# Nanobody design against a Bacteroidota S33 protein

The target is a serine aminopeptidase S33 domain-containing protein from Bacteroidota.

Target sequence: MHKRKIWKWTKIILMLYGVIGIALYYLQDYFLFHPKPLPATHRFSIKGRFHEIFIPFSKTDTIHILRFLPDTGKSKGAVLYFHGNKENVERYAGFAHAFTSRGYEVWMPDYPGFGKSTGDRDEKKLYSQAWQVYKLLTNSFSADSVLVYGKSFGTGFAAYISSGNRCRYLILETPYYSIPALFSHYAPIYPAGYMSNYQLPLYKYLSDVHVPVAILHGTDDGVIPFSQAKKLESLLKPGDRFIRIEGGTHHNLAGYAQYADLVKSVCP

Starting nanobody, numbered sequentially along the chain: QVQLQESGGGLVQAGGSLRLSCAASGSTSSIEQMGWYRQAPGKQREFVAISVGDLILYAGSVKGRFTISRDNAKNTVYLQMNSLEPEDTAVYYCNVRIDKKLYWGQGTQVTVSA

This is the structural model for those sequences.
């Protein structure tokens, strides 16, 4: 009786582990990306001055960039802003004001399949597109007048760009340690290193960053646990900043004084 | 349908100049964005110049030597290339956005001899 019950439950548990594992493996990109494609004719309802820039990347792929202009005058410099994994650049457009109000323009590209950007997504293409936008920006602005900014998903590309290239400052808002580390937080019984389609080893890129760095993370972040950013703290150099925001969430850090103080200090 | 016709390429000595033209036909709509790209043998296509609104961008390797411009009456985009170097040898492509769509020219060869 006990041996047959144990054997029956053992088979059920192994089957559930296998079925859930297969589902996670094939559905992971659905959890990682929440794009909202936009037709090329879409009109943005955004306050302030902006331009749309379309960069042909390949025969099938076009990078759409929103260029947010300073509130007044000529640009003092530029912010290369890699946004999060949701919808498109329109969702994040409001965050440009922190920089444009200080005389900096903001370039915010959309990932393939987000907004007006086209093409299939893969990690190598994402790096290549990020690098191409950086090269375009720094051919027009001195690298010493460029800030590289990452939010959430975008922190991996911001760190990647800054690990191999000059800029004035790297800002990482709500970073992950790596995608497998984040995967393991949500699914600890699975071998995330082997299962993850995306690696985005931010910790690896950050260890090679020689420019000044600031990390911001809220203690109450329910999307990317604070512990992810905490693991990165030991990789920071003397003079870099680790900004712990007590009670901050994944979505509200821009409302805190510490955020405004950082932006003021790097955008004089 | 919009078609782009590039012209003005050829062979030139180092230090010389060329003016590339890109004429758009098949639409009465204004050009929203214009640009020039180039592809050297064995290399990937690279950005040379872009103009959108009041923004004009140049690749660092050509800044100060090349000038993008347009003639609205002729619906034509230009690239003035001065102080040419052998490294500028490539097939040059114009790219324009008209009626929310991107169009490519056929390419024109530019060869700069030492």
């Amino acid at each position: 009786m006990h041996k047959r019950k144990i054997w029956k439950w053992t088979k059920i548990i192994l089957m559930l582990y296998g079925v859930i594992g297969i589902a996670l493996y094939y559905l992971q990109d659905y959890f990682l990306f929440h794009p909202k494609p936009l037709p090329a004719t879409h009109r943005f309802s955004i306050k302030g001055r902006f331009h749309e820039i379309f960069i042909p990347f390949s025969k099938t792929d076009t990078i759409h960039i929103l260029r947010f202009l300073p509130d007044t005058g000529k640009s003092k410099g530029a912010v290369l802003y890699f946004h999060g994994n949701k919808e498109n650049v329109e969702r994040y457009a409001g965050f440009a004001h922190a920089f444009t109000s200080r005389g900096y323009e903001v370039w915010m590209p959309d990932y393939p399949g987000f907004g007006k950007s086209t093409g299939d997504r893969d990690e190598k293409k994402l790096y290549s597109q990020a690098w191409q936008v950086y090269k375009l920006l720094t051919n027009s602005f001195s690298a010493d007048s460029v800030l590289v900014y990452g939010k959430s998903f975008g922190t991996g590309f911001a760190a990647y760009i800054s690990s191999g290239n000059r800029c004035r400052y790297l800002i990482l808002e709500t970073p992950y340690y790596s995608i497998p580390a984040l995967f393991s937080h949500y699914a600890p019984i699975y071998p995330a290193g082997y299962m993850s389609n995306y690696q985005l080893p931010l910790y690896k890129y950050l260890s090679d960053v020689h420019v000044p760095v600031a990390i911001l993370h809220g203690t109450d972040d329910g999307v990317i646990p604070f512990s992810q950013a905490k693991k990165l703290e030991s990789l920071l150099k003397p003079g870099d900043r680790f900004i712990r925001i007590e009670g901050g969430t994944h979505h509200n850090l821009a409302g805190y004084a510490q955020y405004a103080d950082l932006v003021k200090s790097v955008c004089p | 349908q919009v078609q782009l016709q590039e012209s003005g390429g050829g062979l030139v000595q180092a230090g010389g100049s060329l003016r590339l033209s890109c004429a758009a036909s098949g639409s009465t709509s204004s050009i929203e964005q214009m640009g020039w790209y180039r592809q050297a043998p064995g290399k990937q296509r690279e950005f040379v110049a872009i103009s959108v609104g009041d923004l004009i961008l140049y690749a660092g390797s050509v800044k100060g030597r090349f000038t993008i411009s347009r003639d609205n009456a002729k619906n034509t985009v230009y690239l003035q290339m001065n102080s040419l170097e052998p490294e500028d040898t490539a097939v040059y492509y114009c790219n324009v956005r008209i009626d929310k769509k991107l169009y490519w020219g056929q390419g024109t060869q530019v060869t700069v001899s030492a």

All structures and outcomes here are a model's predictions, plausible but untested by experiment.

## CDR2 and CDR3 on the target's strands

The first variant, Leu55Val with Leu57Ser, is predicted to bind worse than the starting nanobody, which remains the incumbent. In CDR2, the shorter Val55 keeps target Arg67 but exchanges target Ile53 for Trp107, while binder Val52 picks up Ile53. Ser57 trades packing on target Leu136 for a hydrogen bond to target Asn139, which may be poor compensation for lost hydrophobic contact.

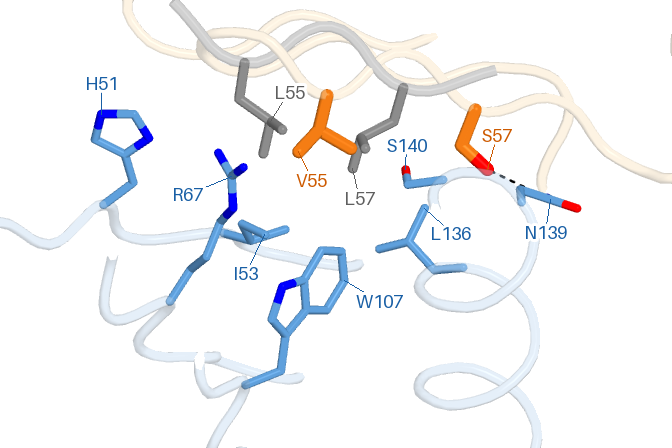
Leu55Val and Leu57Ser near target Ile53, Arg67, Trp107, Leu136 and Asn139, with old side chains gray, new ones orange and target residues blue. In every panel, a dashed line is a polar contact in that particular model; the discussion ignores those that don't recur across predictions.

Asp54His with Ala59Thr is expected to hurt badly, leaving no reliable binding pose. In the incumbent, Asp54 only grazes target His51 and Arg67, and Ala59 grazes target Asn139. Removing a negative charge near the arginine may matter, but such light contacts explain little.

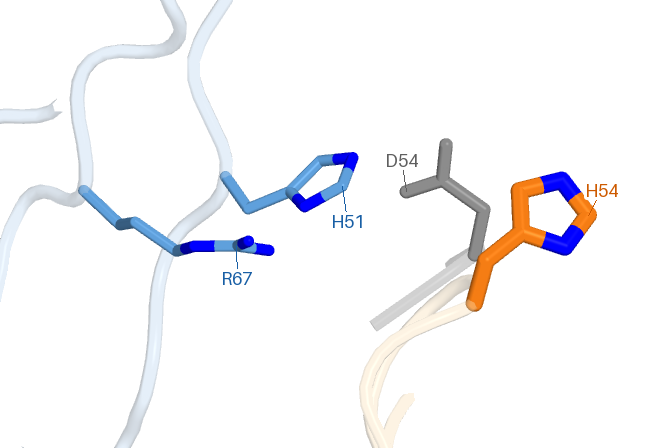
Asp54His beside target His51 and Arg67.

In CDR3, Arg97Met with Leu102Ser is a large predicted loss, and the model cannot place the nanobody with confidence. Both original side chains rest on target Phe54, and Leu102 also on target Thr62. Changing them together plausibly uncovers the aromatic ring.

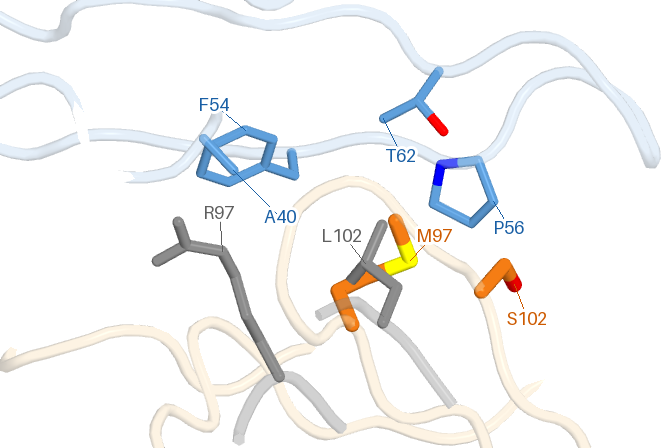
Arg97Met and Leu102Ser near target Phe54, Pro56 and Thr62.

Ile50Leu with Ala59Val ranks better and becomes the incumbent. CDR2 position 50 shifts from brushing target Ile55 and Leu136 to brushing target Ile53 and Ile55, while position 59 still just reaches target Asn139. These faint contacts neither explain the gain nor show which mutation supplies it.

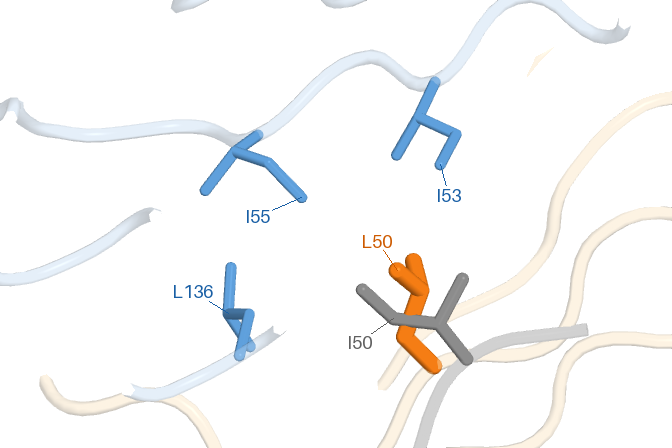
Ile50Leu near target Ile53, Ile55 and Leu136.

Tyr58Lys with Asn95Met is predicted to bind worse. Position 58 keeps its backbone hydrogen bond to target Asn139, Met95 packs on target Pro56 where asparagine hardly reached, and binder Leu57 gains target Trp107. The added contacts leave the loss unexplained, and neither mutation is kept.

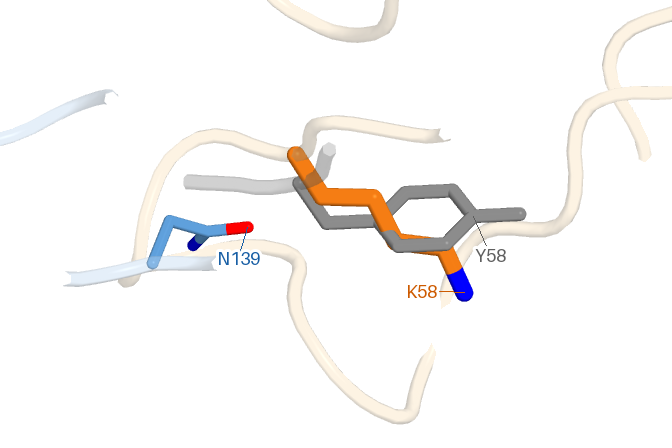
Tyr58Lys beside target Asn139.

Gln33Asp with Arg97Leu is predicted to be severely damaging, with no dependable pose. Gln33, in CDR1, lies against target Phe54 and hydrogen-bonds to its backbone. Aspartate is shorter and lacks the amide donor, so it may lose that bond just as leucine alters the packing on the same ring.

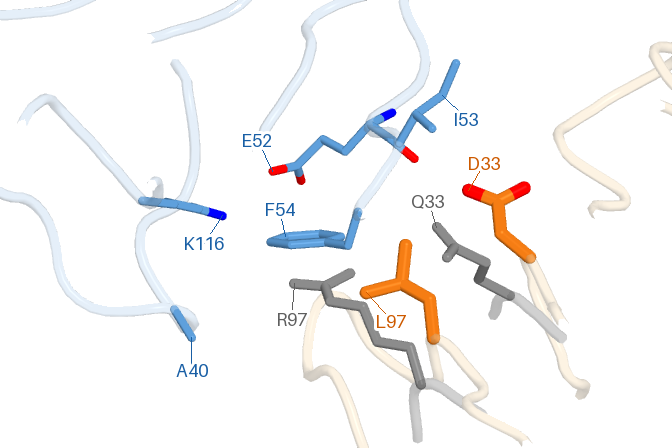
Arg97Leu and Gln33Asp near target Phe54 and Lys116.

Ile56Leu with Leu102Tyr ranks far worse and yields no trustworthy complex. Ile56 has no consistent target contact, so suspicion falls on position 102, where tyrosine may fit poorly against target Phe54 and Thr62. An indirect effect on CDR2 is also possible.

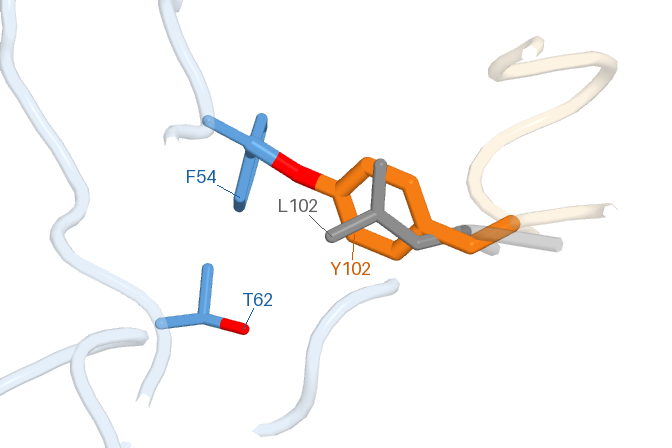
Leu102Tyr beside target Phe54 and Thr62.

Asn95Val with Arg97Gln brings a heavy predicted loss, again without a settled pose. Asn95 only skims target Pro56, whereas Arg97 packs on target Phe54. Glutamine removes a positive charge near target Lys116, which might seem helpful, but arginine's long chain and flat guanidinium group may be worth more against the ring.

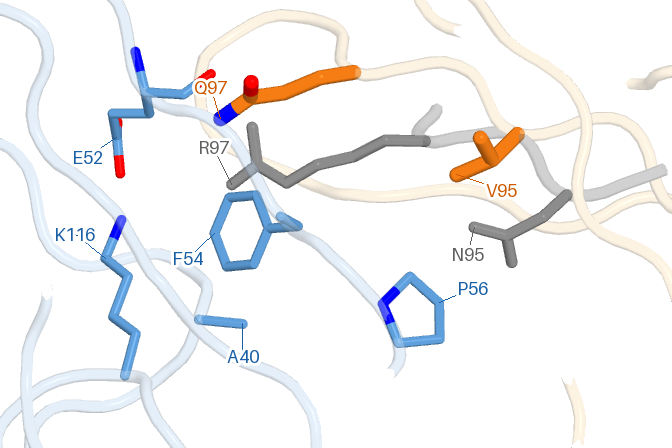
Arg97Gln and Asn95Val near target Phe54, Pro56 and Lys116.

Asp54Ser with Asn95Asp is expected to hurt greatly, and the pose becomes uncertain. In this incumbent, Asp54 forms a salt bridge with target Arg67, which neutral serine cannot preserve. Asp95 may add a penalty by bringing charge near nonpolar target Pro56.

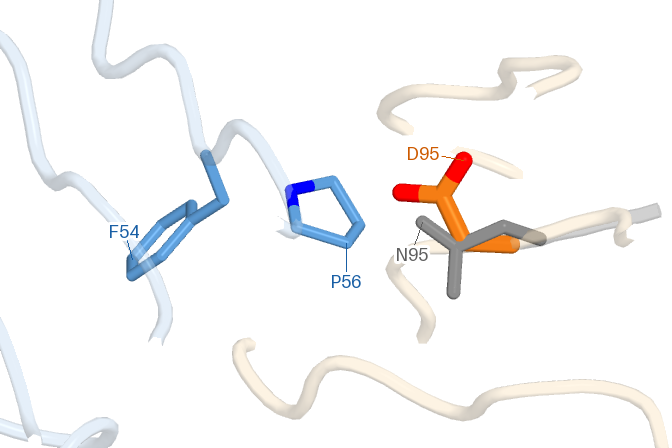
Asn95Asp near target Phe54 and Pro56.

Lys100Ser with Leu102His, both in CDR3, ranks worse. Ser100 still touches target Thr41, while His102 keeps target Phe54 but loses Thr62. Binder Leu55 and Leu57 gain contact with target Ile53 and Trp107, respectively, apparently too little to offset the changes in CDR3.

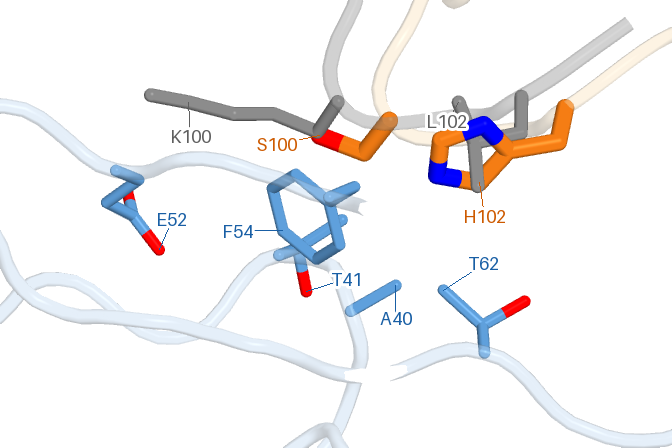
Lys100Ser and Leu102His near target Thr41, Phe54 and Thr62.

Val52Gln with Arg97Ile is predicted to bind far worse, with no credible pose. Glutamine puts a polar group where Val52 packs on target Ile53, and isoleucine replaces the arginine on target Phe54. Methionine, leucine, glutamine and isoleucine at 97 all accompany a lost pose, which suggests arginine matters, although each comes with a second mutation.

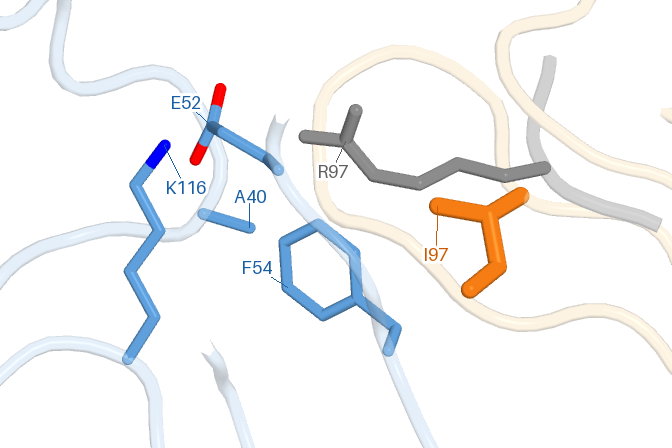
Arg97Ile near target Phe54 and Lys116, with the variant laid onto the earlier design's pose.

## CDR2 around target His51, Ile53 and Arg67

Gly53His with Ile56Lys is predicted to be advantageous, and both mutations enter the incumbent. Glycine scarcely meets target His51, whereas His53 packs against it. Position 56 makes no steady target contact before or after, so the new histidine contact is the likelier cause, though the pair is not separated.

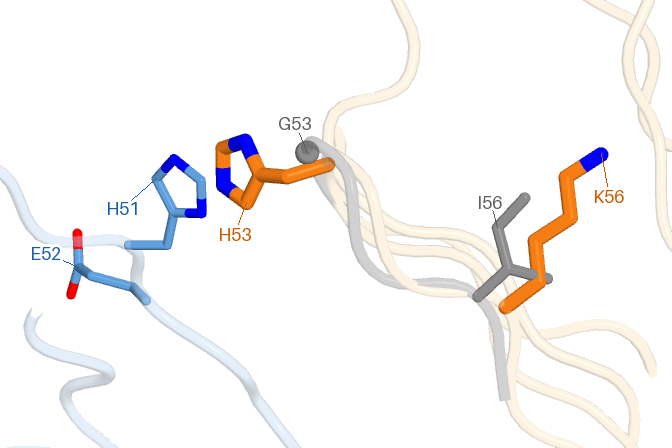
Gly53His and Ile56Lys near target His51 and Glu52.

Val52Glu with Tyr58Gly is a large predicted loss. Glu52 lies against target His51 instead of Ile53, giving up a well-matched hydrophobic contact. Gly58 retains the backbone hydrogen bond to target Asn139, but its flexibility may loosen the loop.

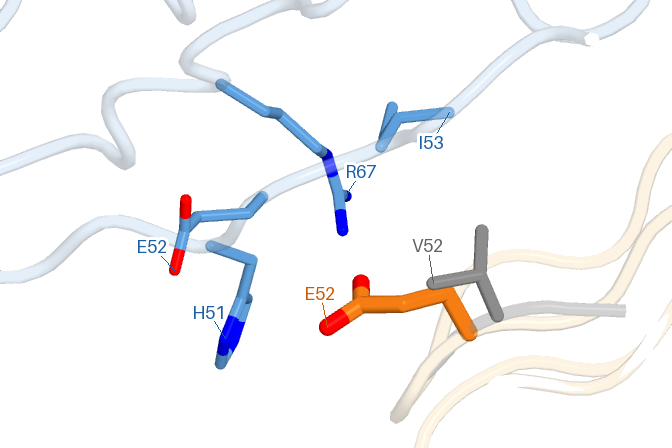
Val52Glu near target His51, Ile53 and Arg67.

Val52Leu with Tyr58Lys also ranks far worse. Leu52 still packs on target Ile53 and Lys58 still bonds to target Asn139 through its backbone, so the contacts offer no explanation. Valine's compact shape may matter, or tyrosine may support the loop, since every variant replacing it ranks lower.

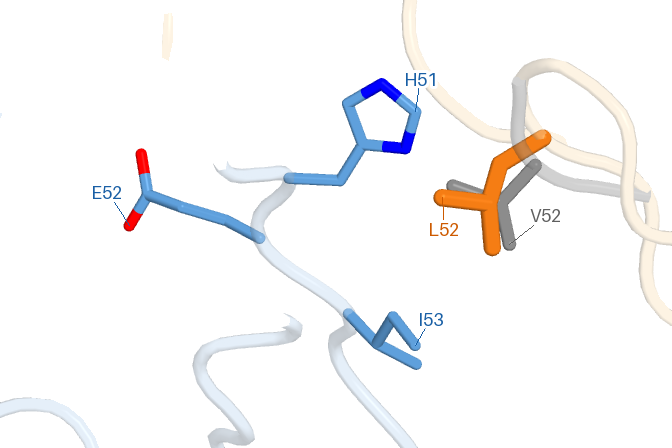
Val52Leu near target His51, Glu52 and Ile53.

Asp54Gly with Leu55Phe is predicted to be highly damaging. Gly54 loses the salt bridge to target Arg67 and any steady contact. Phe55 meets target Arg67 and Trp107 just as leucine does, while binder Leu57 loses target Asn139. The missing acid is a plausible cause, consistent with the histidine and serine variants at 54.

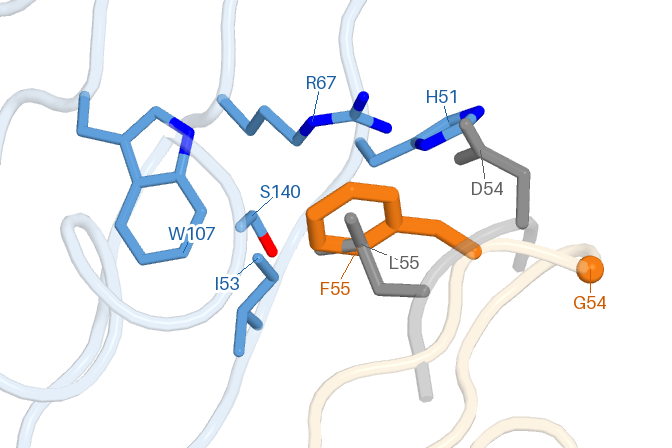
Leu55Phe and Asp54Gly near target His51, Arg67 and Trp107.

## The target's helix and the loop at Thr41

Leu57Phe with Leu102Asn is predicted to bind much worse. Phe57 keeps target Leu136 and Asn139 on the helix and adds Trp107. Asn102, however, leaves target Phe54 and only brushes Pro56 and Thr62, while binder Arg97 is no longer close to target Lys116. Lost packing on Phe54 may outweigh anything the larger Phe57 offers.

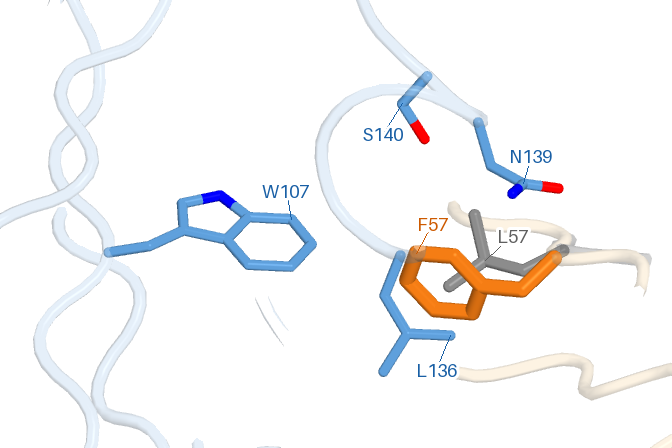
Leu57Phe near target Trp107, Leu136 and Asn139.

His53Asp with Lys100Ser is expected to hurt, so the incumbent stays. Asp53 keeps its packing on target His51 and adds a hydrogen bond to it. Ser100 stays on target Thr41 and removes a positive charge near target Arg43. Both changes look favorable, so the contacts do not account for the loss.

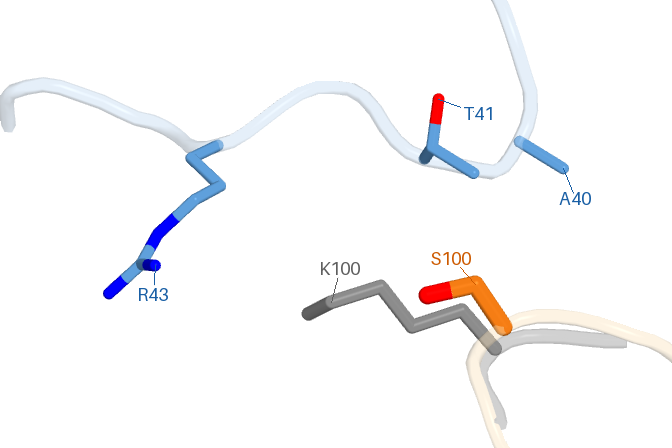
Lys100Ser near target Ala40, Thr41 and Arg43.

## What the target asks of a binder

The best design carries Ile50Leu, Gly53His, Ile56Lys and Ala59Val. It ranks far better than the starting nanobody, and its interface is modelled with confidence.

Final sequence: QVQLQESGGGLVQAGGSLRLSCAASGSTSSIEQMGWYRQAPGKQREFVALSVHDLKLYVGSVKGRFTISRDNAKNTVYLQMNSLEPEDTAVYYCNVRIDKKLYWGQGTQVTVSA

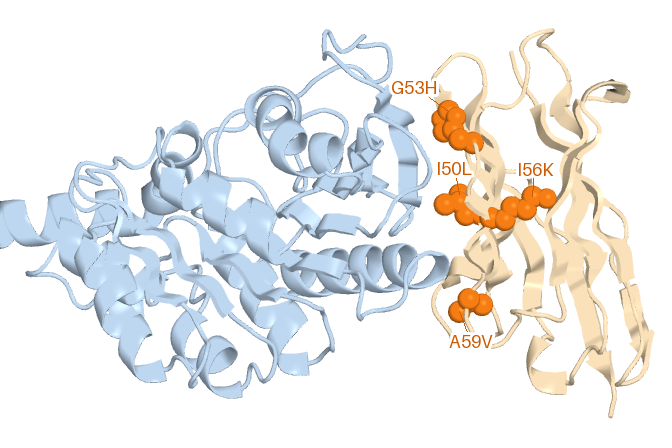
The whole final complex, with the target pale blue, the binder pale orange and side chains that differ from the start as orange spheres.

The predictions favor keeping target Phe54 covered by binder Gln33, Arg97 and Leu102: a backbone hydrogen-bond partner, a long side chain with a flat tip, and a medium-sized aliphatic one. In the framework, aromatic Tyr37 and Trp104 rest on target Pro56, and Phe47 on target Leu136, though none of these is varied.

In CDR2, they favor a compact valine at 52 against target Ile53, histidine at 53 against target His51, and aspartate at 54 paired with target Arg67. Leucines suit position 55, on target Arg67 and Trp107, and position 57, on target Leu136 and Asn139. Tyrosine is preferred at 58, even though its hydrogen bond uses the backbone.

They argue against removing the acid at 54, making 52 larger or polar, and putting polar or aromatic residues at 102. Replacing Arg97 or Lys100 to relieve a nearby like charge brings no predicted gain in any variant, and an extra contact does not assure one. Because all mutations come in pairs, these preferences are inferences, firmest where several variants agree.